Researcher: The target is an OsmC family protein from an Anaerolineae bacterium: MAKVSVTWQREDLLLEAENDTGNKIMLDSSASGVGKNRGARPLQLLLMGLAGCTSMDVISILKKMREPLEDFHVDVNAEQATEHPHVYTEIHVEYVITGDVKEESVQKAIRLSEERYCSANAMLRQAATITSSYRIIRPEPMPA

The starting nanobody, numbered sequentially along the chain, is: EVQLVESGGGLVQAGGSLRLSCVASGIDANVKHMAWYRQPPGNERDWVATIAKSFINYADSVKGRFTVSRDNAKNTLYLQMNSLEPEDTATYYCWDTRTWIWGQGTLVTVSS

Predicted starting complex, target first:
Amino acid sequence: MAKVSVTWQREDLLLEAENDTGNKIMLDSSASGVGKNRGARPLQLLLMGLAGCTSMDVISILKKMREPLEDFHVDVNAEQATEHPHVYTEIHVEYVITGDVKEESVQKAIRLSEERYCSANAMLRQAATITSSYRIIRPEPMPA
Amino acid sequence: EVQLVESGGGLVQAGGSLRLSCVASGIDANVKHMAWYRQPPGNERDWVATIAKSFINYADSVKGRFTVSRDNAKNTLYLQMNSLEPEDTATYYCWDTRTWIWGQGTLVTVSS
């Protein structure tokens, strides 16, 4: 069973979210509304969940393949419908992998995450078109 | 079933320009979500650019010199390469970011 709680901080629309092990995330509305950008907007958490979910998969898989991963991040860009309720319609996940890693390993790790392990991807792709790409940043060879 | 065919590669002098094309064909083929990659001789394949419905991202090494565009009616993706440098010598591939299908590649050689 998964449990999270969200508690109003009694100021505008500021909220505190907490999971069942005590980890907290602040939520707020955008500056164009009543918010003051003191936390993530609620819909952004869906994108952060997607990015985090697939990041943990890909990092874990590359490490199991013994690839020399030096750094990792994911950028997610999304489009929203212009009419209410402004759902995400397009989501693009760009994986940025730093290390002298094999392209085949990167492709396999991402495909395993997207097709088998990432629950957030499986859920969100039923509501939006999800696309992905990757880039590999290779360190310069060290001079002797 | 989607097939990608690149064309427009060739030999060009440093400082010159070249335009590559990538035609998508087959059932449900389109060029809405694509990328360009390149593979220099004897090296690994590198990302060049990604184009989606509403955004385009470029690798730092090509920003300001390369432009991605497309003609959806013709299912054709383009890469306009200006101010070419010898380091741009590579086999260029188009890539479908939804299906992960590669084209066959087209060779660009930039002489000094």

All structures and binding effects here come from computation, not measurement.

What does T97P/W100L do in the binder's CDR3? Thr97 contacts target His92 and pairs backbones with Ser132. Trp100 lies against target Gln107, Ile110, Arg111 and Tyr134, and hydrogen-bonds to Ser132.

Modeller: Predicted affinity is far lower, and no reliable pose emerges. Proline lacks a backbone NH and leucine cannot cover an indole's surface, so either swap could be responsible.

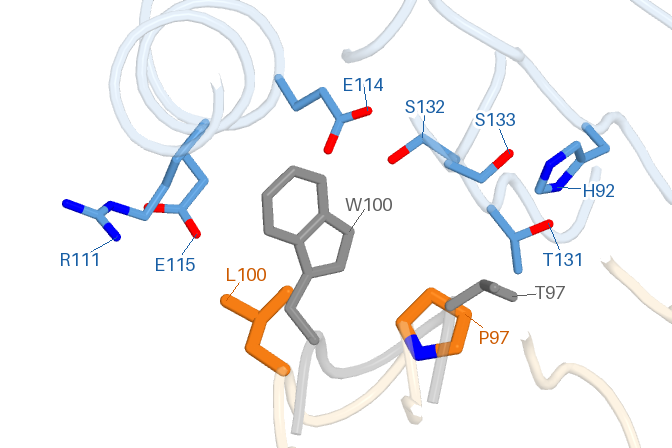
T97P/W100L near target His92, Arg111 and Ser132, with old side chains gray, new ones orange and target residues blue. In every panel, a dashed line is a polar contact in that particular model; the discussion ignores those that don't recur across predictions.

Researcher: And T97F/T99I? Thr97 has that backbone pairing, while Thr99 only grazes target Arg111.

Modeller: This mutant comes out far behind in the prediction, with no dependable placement. Phenylalanine may crowd the paired backbones, though Ile99 could contribute.

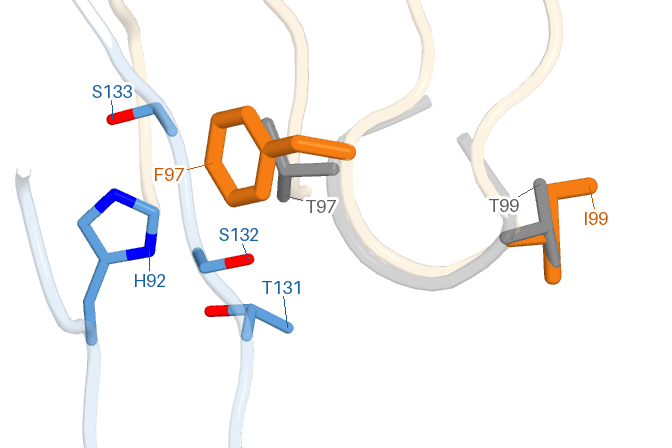
T97F/T99I beside target His92, Thr131 and Ser132.

Researcher: What about F55I/W100S? Phe55, in CDR2, rests on target Asn77 and His92, and Trp100 spans the target's helix and Tyr134.

Modeller: Again predicted affinity is much lower and the pose uncertain. Losing both aromatic rings probably removes too much packing surface.

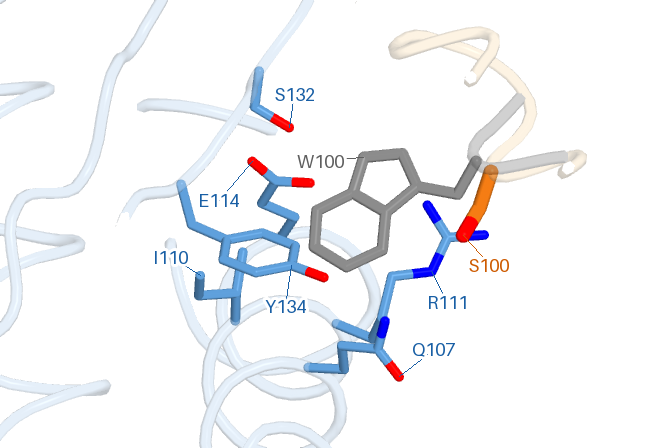
W100S laid onto the earlier design's pose, near target Gln107, Ile110, Arg111 and Tyr134.

Researcher: Next is H33N/F55Y. His33, in CDR1, hydrogen-bonds to target Glu90 and touches Thr131; Phe55 meets target Asn77 and His92.

Modeller: Predicted affinity is essentially unchanged, so the starting design remains the template. Asn33 keeps target Thr131 but loses the Glu90 bond. Tyr55 preserves the ring's contacts, suggesting room for a hydroxyl.

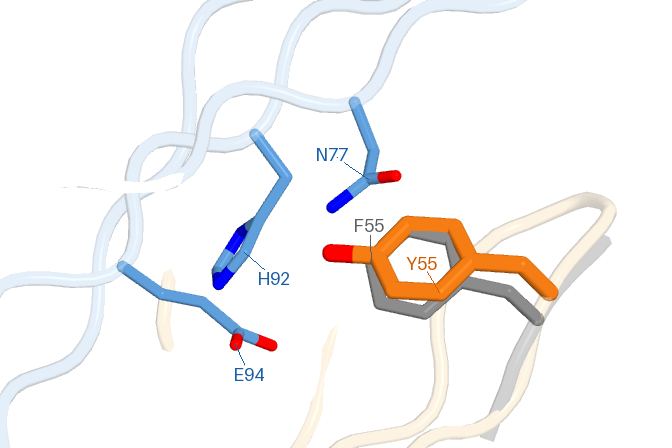
F55Y with target Asn77, His92 and Glu94.

Researcher: How does R98Y/T99L fare? Arg98 leans on target Thr131, and Thr99 brushes target Arg111.

Modeller: It comes out ahead in the prediction and becomes the template. Tyr98 reaches both Thr129 and Thr131 on the target, while Leu99 still only skims Arg111. A flat ring plausibly covers these strand threonines better than flexible arginine, but the swaps share the credit.

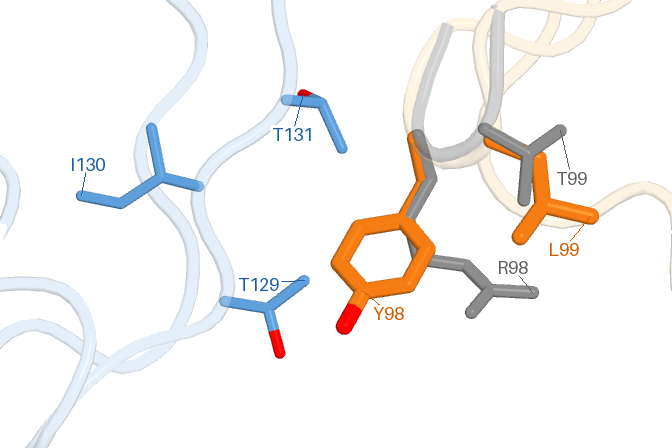
R98Y/T99L near target Thr129, Ile130 and Thr131.

Researcher: On that template, what of S54Y/F55L? Ser54 sits against target Glu79, and Phe55 against target Asn77 and His92.

Modeller: The mutant falls far behind in the prediction and finds no convincing pose. Tyrosine may be too bulky at 54, or leucine a poor substitute for the ring at 55.

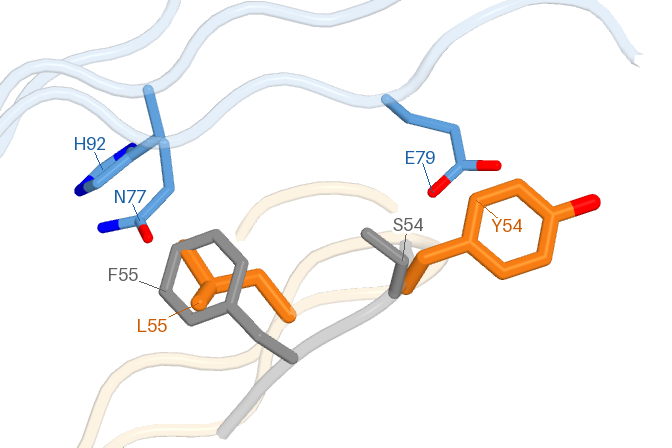
S54Y/F55L beside target Asn77, Glu79 and His92.

Researcher: Then K53G/N57H, also in CDR2? Lys53 contacts target Glu79 and Glu90; Asn57 hardly reaches target Asn77 and Glu94.

Modeller: Predicted affinity is higher, and both swaps join the template. Gly53 makes little contact, but His57 packs and hydrogen-bonds with target Glu94. Binder His33, Ala52 and Phe55 also gain packing on target Glu90, His92 and Glu94, respectively. Histidine can donate to a carboxylate, and glycine may let the loop settle closer, though neither swap is isolated.

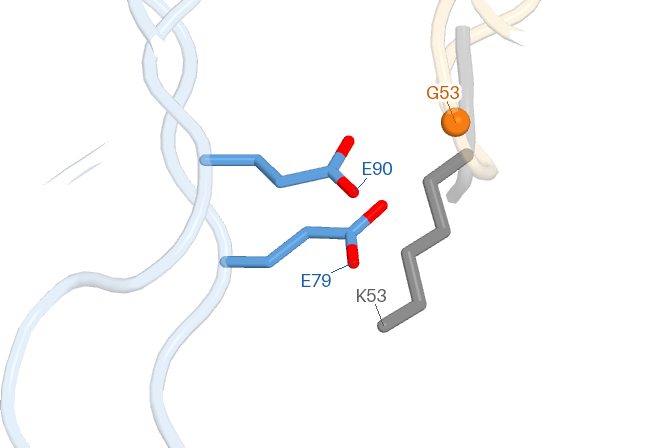
K53G with target Glu79 and Glu90.

Researcher: What happens with Y98R/L99T, restoring the original residues? Tyr98 covers target Thr129 and Thr131, and Leu99 grazes target Arg111.

Modeller: It comes out behind the template in the prediction. Arg98 retains only target Thr131, and Thr99 has no stable contact. Binder Trp95 gains packing on target Ser133 and Tyr134, while Thr97 loses its packing on Ser132. The Tyr98/Leu99 pair thus seems useful with either CDR2.

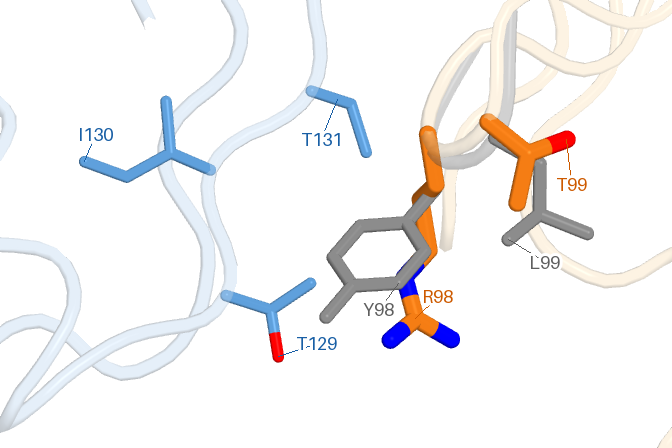
Y98R/L99T near target Thr129, Ile130 and Thr131.

Researcher: And S54L/L99S? Ser54 hydrogen-bonds to target Glu79 through both backbone and side chain; Leu99 lightly touches target Arg111.

Modeller: Predicted affinity is lower. Leu54 keeps the backbone bond but trades the hydroxyl's bond for packing, probably a poor exchange beside a carboxylate. Ser99 stays marginal. Binder Thr97 again loses packing on target Ser132, while Trp95 gains Tyr134.

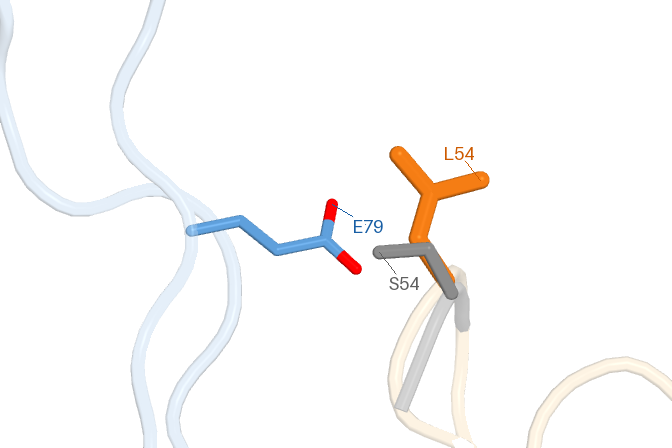
S54L beside target Glu79.

Researcher: How about F55W/Y98D? Phe55 now touches target Asn77, His92 and Glu94, and Tyr98 lies over target Thr129 and Thr131.

Modeller: Here predicted affinity is far lower. Trp55 loses target Glu94, and Asp98 scarcely meets the threonines. Binder Thr97 loses its backbone bond to target Ser132, His33 its packing on Glu90, and Arg45 its packing on Glu103, which now has binder Glu44's like charge nearby. An oversized ring or a short, charged residue at 98 may unsettle the whole interface.

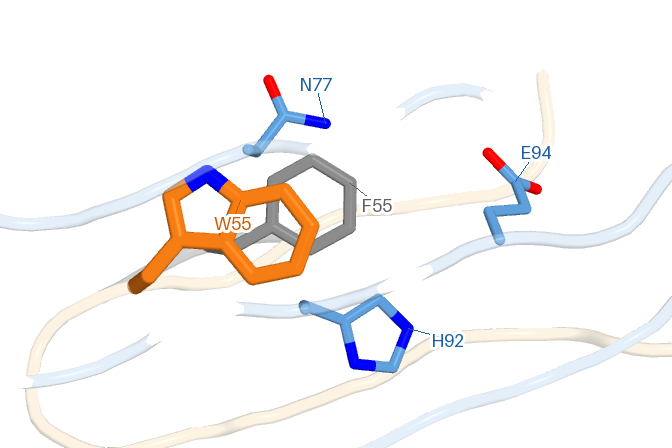
F55W with target Asn77, His92 and Glu94.

Researcher: What does S54L/L99E give? Ser54 bonds to target Glu79, and Leu99 sits at the fringe of target Arg111.

Modeller: This one lands behind in the prediction. Leu54 again lacks the side-chain bond, a likely cost. Glu99 only brushes target Arg111, forming no salt bridge despite their opposite charges.

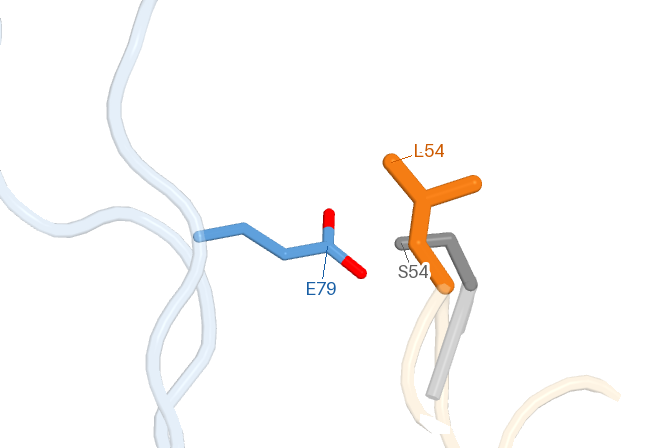
S54L next to target Glu79.

Researcher: Consider H33L/T97P. His33 bonds to target Glu90 and packs against it and Thr131. Thr97 contacts target His92 and Ser132, pairing backbones with the latter.

Modeller: Predicted affinity is much lower, without a trustworthy pose. Every mutant altering Thr97 has fared this way, which suggests the backbone pairing matters, although leucine also removes the hydrogen-bonding group at 33.

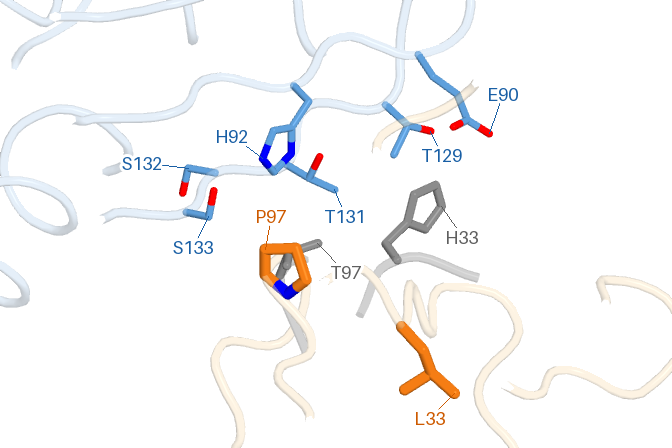
H33L/T97P near target Glu90, His92, Thr131 and Ser132.

Researcher: And T50D/F55S? Thr50 rests on target His92, and Phe55 on target Asn77, His92 and Glu94.

Modeller: The prediction puts it far behind. Asp50 barely reaches target His92 and Ser133, and Ser55 merely grazes Glu79. Binder His57 lets go of target Glu94, His33 loses packing on Glu90, and Glu44 approaches Glu103. Removing the ring and adding negative charge near an acidic sheet could both hurt.

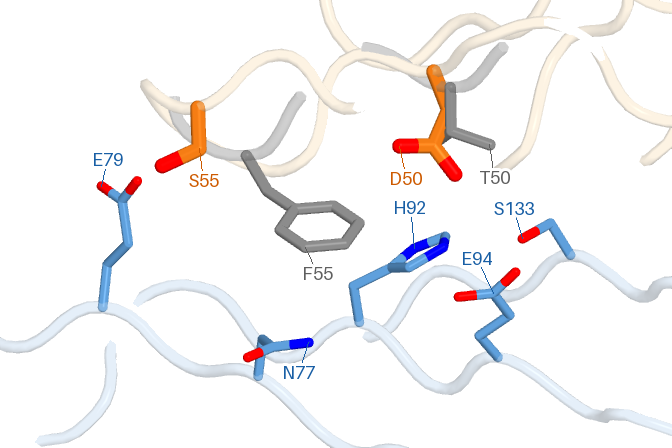
T50D/F55S with target Asn77, Glu79, His92, Glu94 and Ser133.

Researcher: What about S54L/Y98N? Ser54 bonds to target Glu79, and Tyr98 spans target Thr129 and Thr131.

Modeller: Predicted affinity is lower. Leu54 again gives up the hydroxyl's bond, and Asn98 reaches only target Thr131. Leu54 trails with each partner tried, which implicates it, though the smaller residue at 98 may contribute.

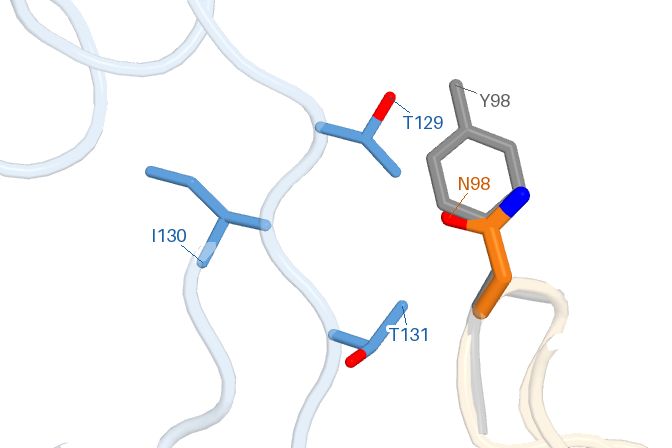
Y98N near target Thr129, Ile130 and Thr131.

Researcher: How does F55L/L99I compare? Phe55 contacts target Asn77, His92 and Glu94; Leu99 skims target Arg111.

Modeller: It comes out far behind in the prediction. Leu55 keeps only target Asn77, and Ile99 has no lasting contact. Binder His33, His57 and Thr97 lose packing on target Glu90, Glu94 and Ser132, respectively, despite Trp95 gaining contact from Ser132 to Tyr134. The missing ring is the likelier cause, but Ile99's branching could disturb CDR3.

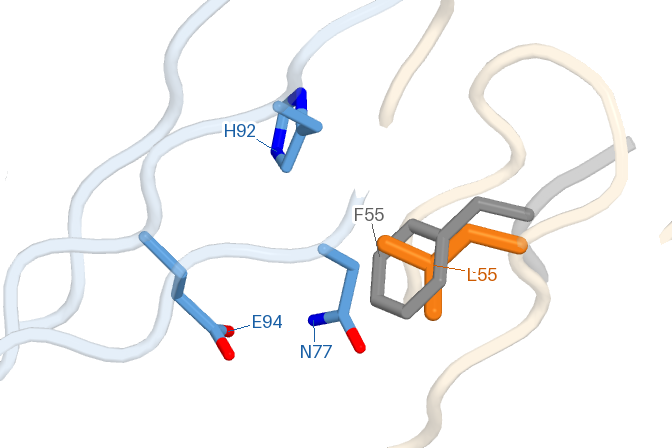
F55L with target Asn77, His92 and Glu94.

Researcher: Which design is best overall?

Modeller: The template carrying K53G/N57H/R98Y/T99L. Its predicted affinity is far higher than the start's, with moderate confidence in the modelled interface: EVQLVESGGGLVQAGGSLRLSCVASGIDANVKHMAWYRQPPGNERDWVATIAGSFIHYADSVKGRFTVSRDNAKNTLYLQMNSLEPEDTATYYCWDTYLWIWGQGTLVTVSS

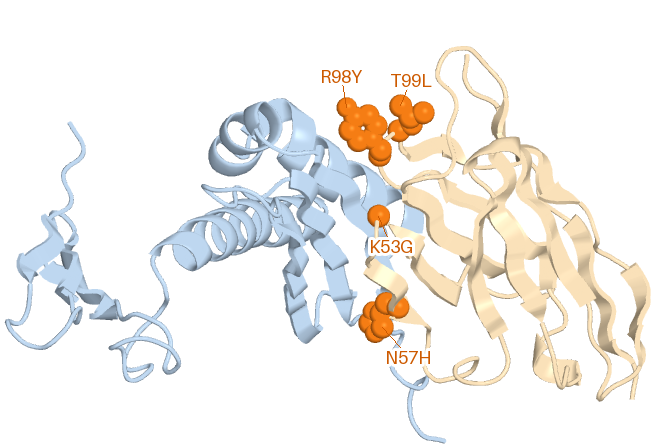
The final complex, with the target pale blue, the binder pale orange and side chains that differ from the start as orange spheres.

Researcher: So what does this target want from a binder?

Modeller: The predictions favor a CDR3 that pairs backbones with target Ser132 through Thr97, lays Tyr98 across target Thr129 and Thr131, and sets Trp100 between the target's helix and Tyr134. In CDR2 they favor phenylalanine, or possibly tyrosine, at 55 over target His92, and hydrogen-bond donors facing the target's glutamates: Ser54 for Glu79, and His57, accompanied by Gly53, for Glu94. Leu99 belongs to the favored design but makes little contact. Framework Tyr37 meets target Tyr134, and Glu44 and Arg45 form salt bridges with target Arg138 and Glu103, though none of these was varied.

Since swaps always came in pairs, the cautions are inferences. The predictions argue against proline or bulk at 97, smaller residues at 100, nonaromatic residues or tryptophan at 55, large hydrophobic residues at 54, and aspartate at 50 or 98.